Mutational analysis of a minibinder against an Endozoicomonas high-potential iron-sulfur protein

The binder covered a surface made mostly of loops on a high-potential iron-sulfur protein from Endozoicomonas, together with a small helical patch. All structures were predicted, and every outcome was computed from the modelled interfaces rather than measured.

Target sequence: MDRRRFMQLGLACGLIPLVSLDSKAAPAPTGEVQEDEPQAQGLNYVKKASDASKNSKYVAGSTCQNCMFFQADKNNGCTLFGGRKVEEGGWCVAWAPKPK

Starting binder, an 86-residue minibinder: SLRARLRVLDAIEAEFARESPPIDDEELSPMQRMIARMIARKRAENAEHYSAEEFGAIVRHHGEALPEIRFAIVRGTRREIRARLQ

A model of the two together, with the target as the first chain:
Amino acid sequence: MDRRRFMQLGLACGLIPLVSLDSKAAPAPTGEVQEDEPQAQGLNYVKKASDASKNSKYVAGSTCQNCMFFQADKNNGCTLFGGRKVEEGGWCVAWAPKPK
Amino acid sequence: SLRARLRVLDAIEAEFARESPPIDDEELSPMQRMIARMIARKRAENAEHYSAEEFGAIVRHHGEALPEIRFAIVRGTRREIRARLQ
């Protein structure tokens, strides 16, 4: 009995077979906001603003790059995600224009 | 002035209250409260870097985009601005 196989399969059969491991598709890169995170879903965050065109709150030309919350000088962090990195071309419903 | 921004907040909060009943912070989830606090802090930091008209447009936009937390954001923004006037 392989111990690696036991950890992946044995508990899955008894309790949570397919979801107990890395069933979240692929692990997200550390430090970068992913679209499937609960907070990102709550803000309708998308990595490409073009994917937000169906959202009635979307404003043409709005992206993280020109957003009040975007911190280009802090590794492209967004203050709404605790300073975690977001895509410059992304968007979320909390978007607001950057002050001049 | 920051006092002018407080007047903008009060006027828009009244607009929101005419549209729907105010939602208290205790009705919000911890995540909603955290988001509202983060938005409020950044708004207050930038409040005088926008014209009063731009500031008002931002307040209204967030109210339309985040209707469940819009009152919490307004209350938090007012609190942050008042702290700066102290």

In the starting model, binder helix 2 ran from target P38, Q39 and L43, past L80, F69 and M68, to P99. The following loop and helix 3 lay along target V93 to P99 and reached K57. Each variant was made from the best design so far, the incumbent, and compared with it. Mutations always refer to the binder.

(1) H61R changed a helix 3 histidine that hydrogen-bonded to the backbone of target W95. The variant came out ahead in the prediction and became the incumbent. R61 kept that bond, added one to the backbone of target K57, and lay against V59 and W95. Arginine's length and multiple hydrogen-bond donors probably allowed it to bridge two separate stretches of target backbone.

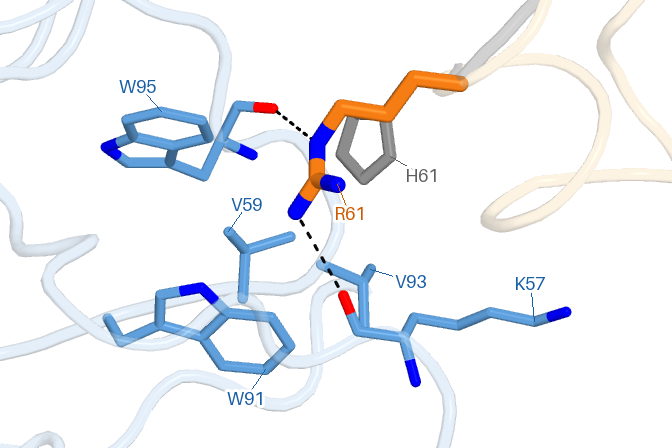
H61R beside target K57, V59, W91, V93 and W95, with the old side chain in gray, the new one in orange and target residues in blue. The close-ups each come from a single predicted structure, whose polar contacts are dashed; the text follows the consensus of the predictions, so the two can differ.

(2) R43L/N46Y altered helix 2, where R43 grazed target M68 and N46 rested against P99. Predicted affinity increased greatly, and both mutations were carried forward. Binder L43 now sat against target M68, and Y46 contacted both M68 and P99, while binder L66 lost its contact with A94. Methionine and proline offer largely nonpolar surfaces, which a leucine and an aromatic ring probably covered better than the polar originals had. The gain could not be divided between the two mutations.

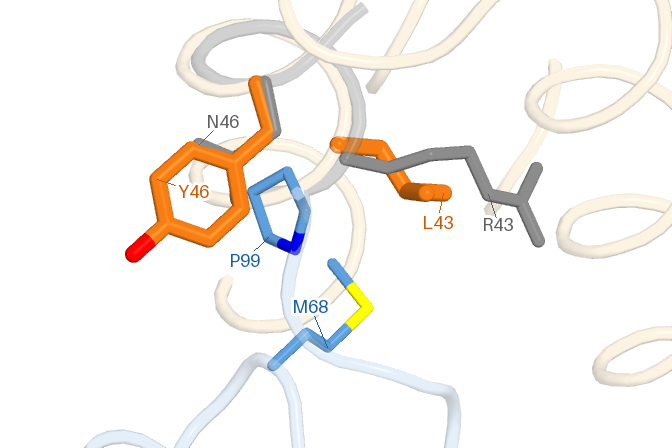
N46Y and R43L with target M68 and P99.

(3) I35V/L43M/I58Y/R61Y spanned both interface helices. Binder I35 had touched target L43, binder L43 had touched M68, I58 had covered A96 and P97, and R61 had bonded to the K57 and W95 backbone. The variant ranked far lower and was dropped. It could not be placed reliably on the target, so no new contacts could be read. Tyrosine may have been too bulky at 58 or unable to reproduce the arginine bridge at 61, but neither effect was isolated.

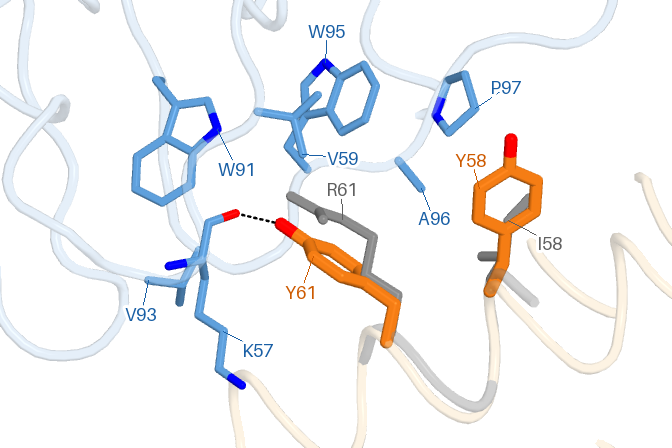
R61Y and I58Y with target K57, V59, W91, V93 and W95 to P97.

(4) M31F/E64M/A65I/L66K changed residues near one end of the interface. M31 had contacted target P38 and Q39, E64 had brushed K57, A65 had touched V93, and L66 had lain against target L43 and V93. The set was predicted to diminish binding sharply and was not kept. F31 contacted only Q39, M64 remained marginal, and I65 reached both K57 and V93. K66 met A94 in place of the leucine's partners, and binder I58 lost A96. A charge at the nonpolar site of L66, or crowding by the larger I65, may have shifted helix 3.

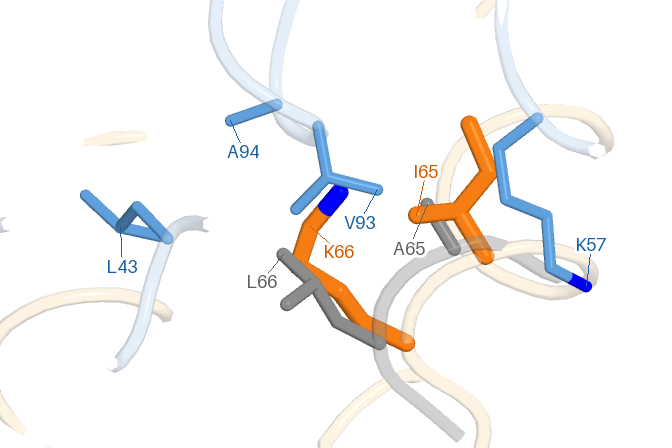
A65I and L66K near target L43, K57, V93 and A94.

(5) M38N/H62L replaced a helix 2 methionine that skimmed target F69, T79 and L80, and a helix 3 histidine that contacted F69 and A94 and bonded to the A94 backbone. Predicted affinity was essentially unchanged, and the incumbent stayed. N38 formed a hydrogen bond to the target T79 backbone, whereas L62 kept only nonpolar contact with A94. Elsewhere, binder I39 gained L80, K42 lost M68 and L66 lost V93. Gains and losses may have cancelled, but the histidine's hydrogen bond appeared dispensable in this combination.

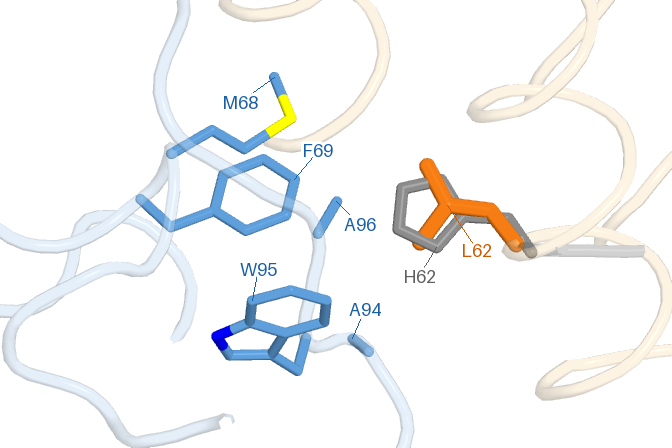
H62L among target M68, F69, A94, W95 and A96.

(6) S20G/E64D paired a loop serine that had no consistent target contact with the helix 3 glutamate that brushed target K57. The variant ranked level with the incumbent and was not adopted. G20 also made no lasting contact, and D64 remained at the fringe of K57. Neither position contributed much to the modelled interface, which probably explained the tolerance.

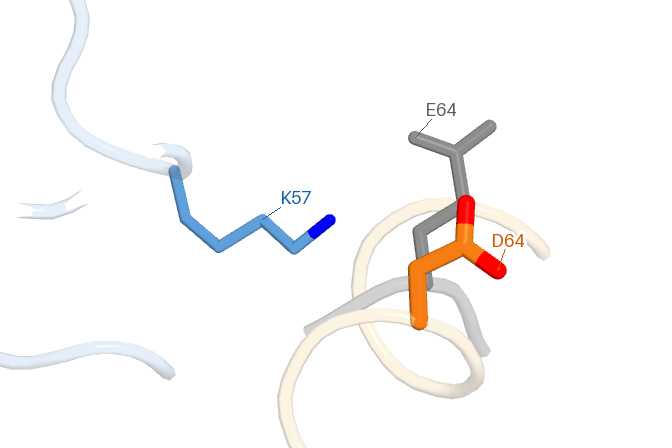
E64D next to target K57.

(7) Y50E/R61S/H62D/A65G changed residues along the target's C-terminal stretch. Y50 had bonded to the P97 backbone and lain against K98 and P99. R61 had bridged K57 and W95, H62 had engaged F69 and A94, and A65 had touched V93. The variant came out far behind in the prediction and was discarded, with no dependable bound arrangement. It removed much of the hydrogen bonding and side-chain bulk on this side, introduced acids and put a flexible glycine in a helix. Any of these could have contributed.

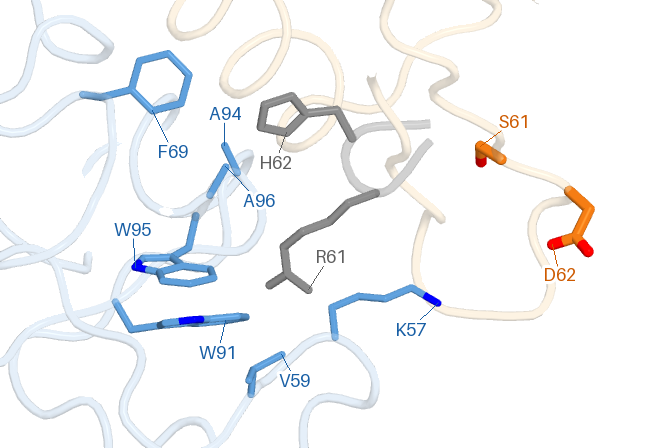
R61S and H62D, with the variant laid onto the earlier design's pose, near target K57, V59, F69, W91 and A94 to A96.

(8) I39G/E64Q removed the helix 2 side chain that rested on target F69 and neutralized the glutamate at the edge of K57. Predicted affinity decreased, and the incumbent was retained. G39 made only glancing contact with F69 and L80, while Q64 was as peripheral as E64 had been. The likelier cause was I39G, since glycine leaves the phenyl ring less covered and tends to destabilize helices, although it was not tested alone.

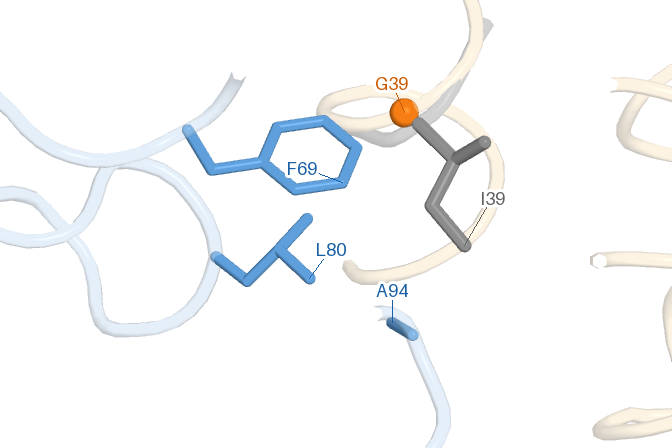
I39G facing target F69, L80 and A94.

(9) H62E changed only the histidine that sat against target F69 and A94 and bonded to the A94 backbone. This mutation was predicted to diminish binding severely and was rejected. No trustworthy complex emerged. A carboxylate is costly to bury against nonpolar groups and cannot donate a hydrogen bond to a backbone carbonyl. Because leucine had been tolerated in variant 5, the negative charge seemed a better explanation than the lost bond alone. The same reasoning could apply to H62D in variant 7.

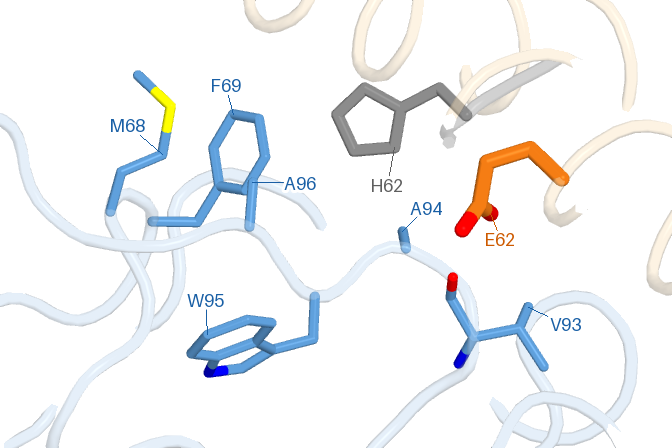
H62E with target M68, F69 and V93 to A96.

(10) E64D, now by itself, shortened the acidic side chain that brushed target K57. The prediction showed no appreciable change, so the incumbent stood. D64 touched K57 just as lightly. In agreement with variant 6, the length of this acid seemed to matter little.

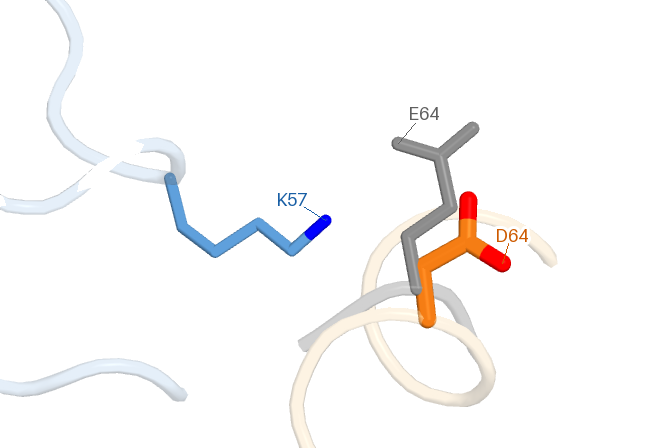
The lone E64D mutation and target K57.

(11) I39L/I58T replaced the isoleucine on target F69 and the isoleucine over A96 and P97. The variant ranked much lower and was set aside. L39 still contacted F69, but T58 only grazed A96. Binder R61 also lost its backbone hydrogen bonds to K57 and W95, and binder L43 lost M68. This pattern pointed to the smaller, more polar threonine as the likelier cause, with I58 helping to seat helix 3. A contribution from I39L could not be excluded.

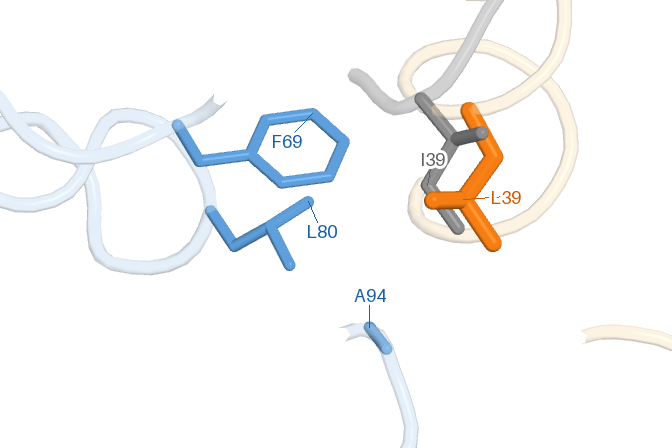
I39L beside target F69, L80 and A94.

(12) Y50P/I58M altered the loop tyrosine that bonded to the target P97 backbone and contacted K98 and P99, along with the isoleucine on A96 and P97. Predicted affinity decreased steeply, and the mutations were not kept. The binder's position on the target was too uncertain to assign contacts. Proline lacks tyrosine's hydroxyl and broad ring and constrains the backbone, while methionine is more flexible than isoleucine. Either could have loosened the hold around P97.

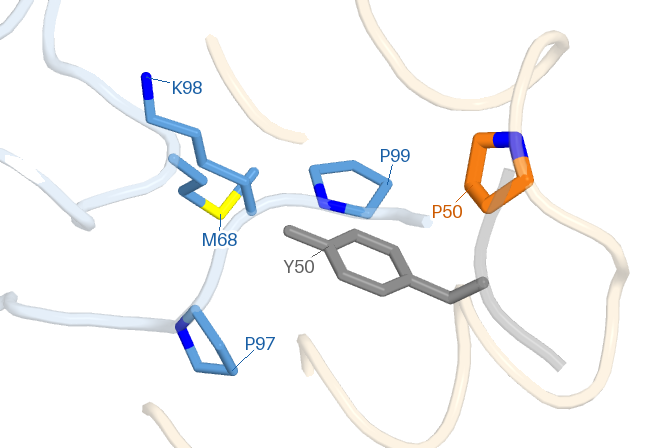
Y50P with target M68, P97, K98 and P99.

(13) Y46N/R61H restored two starting residues, replacing the tyrosine across target M68 and P99 and the arginine between K57 and W95. The variant came out well behind in the prediction, leaving the incumbent in place. N46 touched only P99, and H61 bonded to the V93 and W95 backbone without reaching K57. Binder Y50 gained M68, while I58 lost A96. Binder L43 was still present, so it was not enough to preserve the earlier predicted gains. The result was consistent with variants 1 and 2, though it did not separate the two reversions.

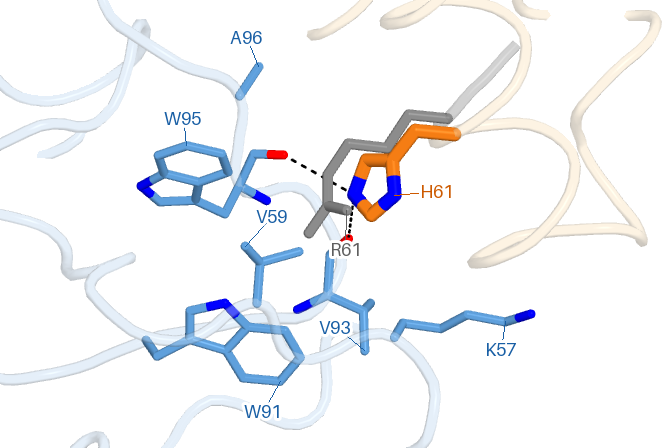
R61H near target K57, V59, W91, V93, W95 and A96.

(14) H49R changed the histidine at the end of helix 2 that lay against target P99. The variant ranked about the same as the incumbent and was not adopted. R49 kept the P99 contact and added a hydrogen bond to the backbone of K100. That bond involved the target's terminal residue, which is probably mobile and exposed to water, and so may have been worth little.

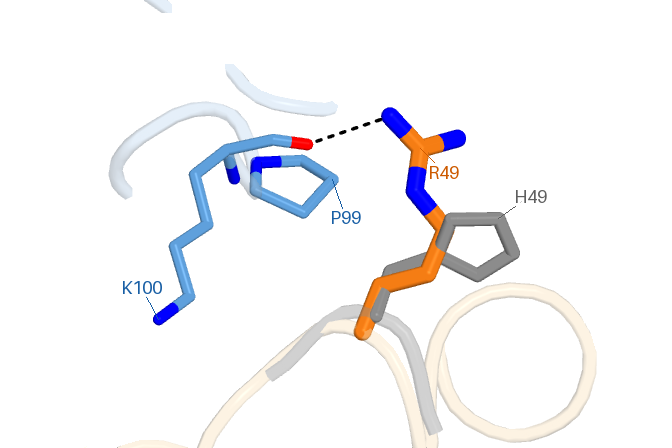
H49R beside target P99 and K100.

(15) F16W/M38Q/H49R/E64D combined changes in all three helices. F16, in helix 1, had no consistent target contact. M38 had skimmed target F69, T79 and L80, H49 had touched P99, and E64 had brushed K57. The combination was predicted to boost binding and became the incumbent. Q38 settled against L80, R49 contacted P99 without the K100 bond, D64 stayed marginal, and W16 made no steady contact. H49R and E64D had each been neutral alone, which suggested a role for M38Q, F16W or the combination. A closer fit at L80 was plausible, whereas the interface contacts could not explain any effect of W16.

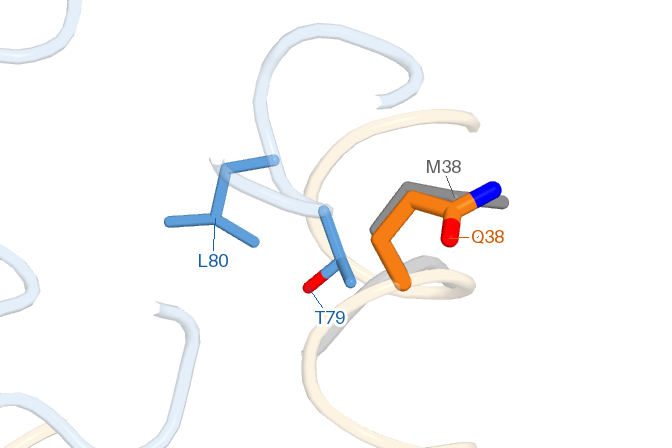
M38Q with target T79 and L80.

(16) I35A/K42Y changed two helix 2 residues, the isoleucine against target L43 and the lysine lying across M68 and F69. The variant ranked far lower than the new incumbent and was dropped. A35 no longer reached target L43 and only grazed L80, while Y42 contacted F69 and T79 but not M68. Binder M31 gained P38, but I58 lost A96 and L66 lost target L43. Uncovering that leucine, or fitting a rigid ring where a flexible lysine had lain, may have displaced the binder.

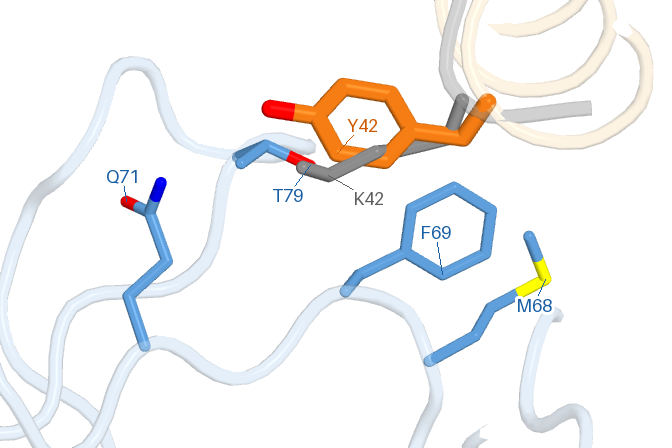
K42Y among target M68, F69, Q71 and T79.

The best design overall was variant 15, which carried F16W/M38Q/R43L/N46Y/H49R/H61R/E64D relative to the start. It ranked far higher than the starting binder, and its interface was predicted with confidence.

Final binder: SLRARLRVLDAIEAEWARESPPIDDEELSPMQRMIARQIARKLAEYAERYSAEEFGAIVRRHGDALPEIRFAIVRGTRREIRARLQ

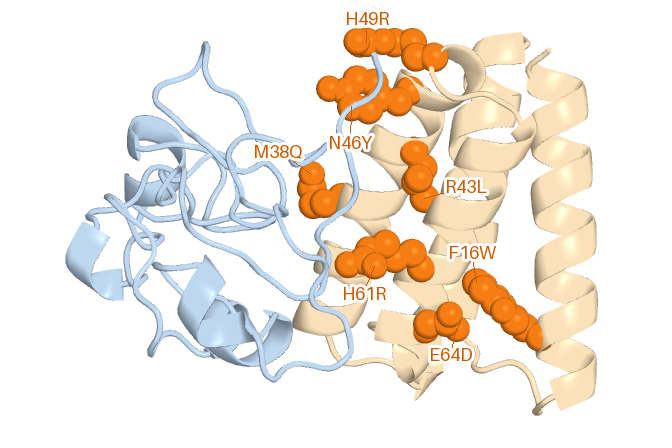
The whole final complex, with the target in pale blue, the binder in pale orange and side chains that differ from the start as orange spheres.

For this target, the predictions favored nonpolar coverage combined with hydrogen bonds to exposed backbone. On binder helix 2, the preferred arrangement placed leucine at 43 and tyrosine at 46 over target M68 and P99, I39 on F69, K42 across M68 and F69, and I35 on target L43. Along the target's C-terminal stretch, it used binder Y50 at P97 to P99, I58 on A96 and P97, and an arginine at 61 bridging the K57 and W95 backbone. A small A65 and a nonpolar L66 flanked target V93. Much of this evidence came from combined mutations, so only H61R was an isolated gain.

Binder position 62 appeared to need an uncharged side chain, either histidine or, in one combination, leucine, and an acid there was the clearest thing to avoid. The predictions also disfavored variants that shrank I35, I39 or I58, replaced Y50, put a ring at 42, or combined a bulkier residue at 65 with a charge at 66. Positions 20, 49 and 64 tolerated the conservative or peripheral changes tried, and position 38 accommodated a polar amide beside target T79 and L80.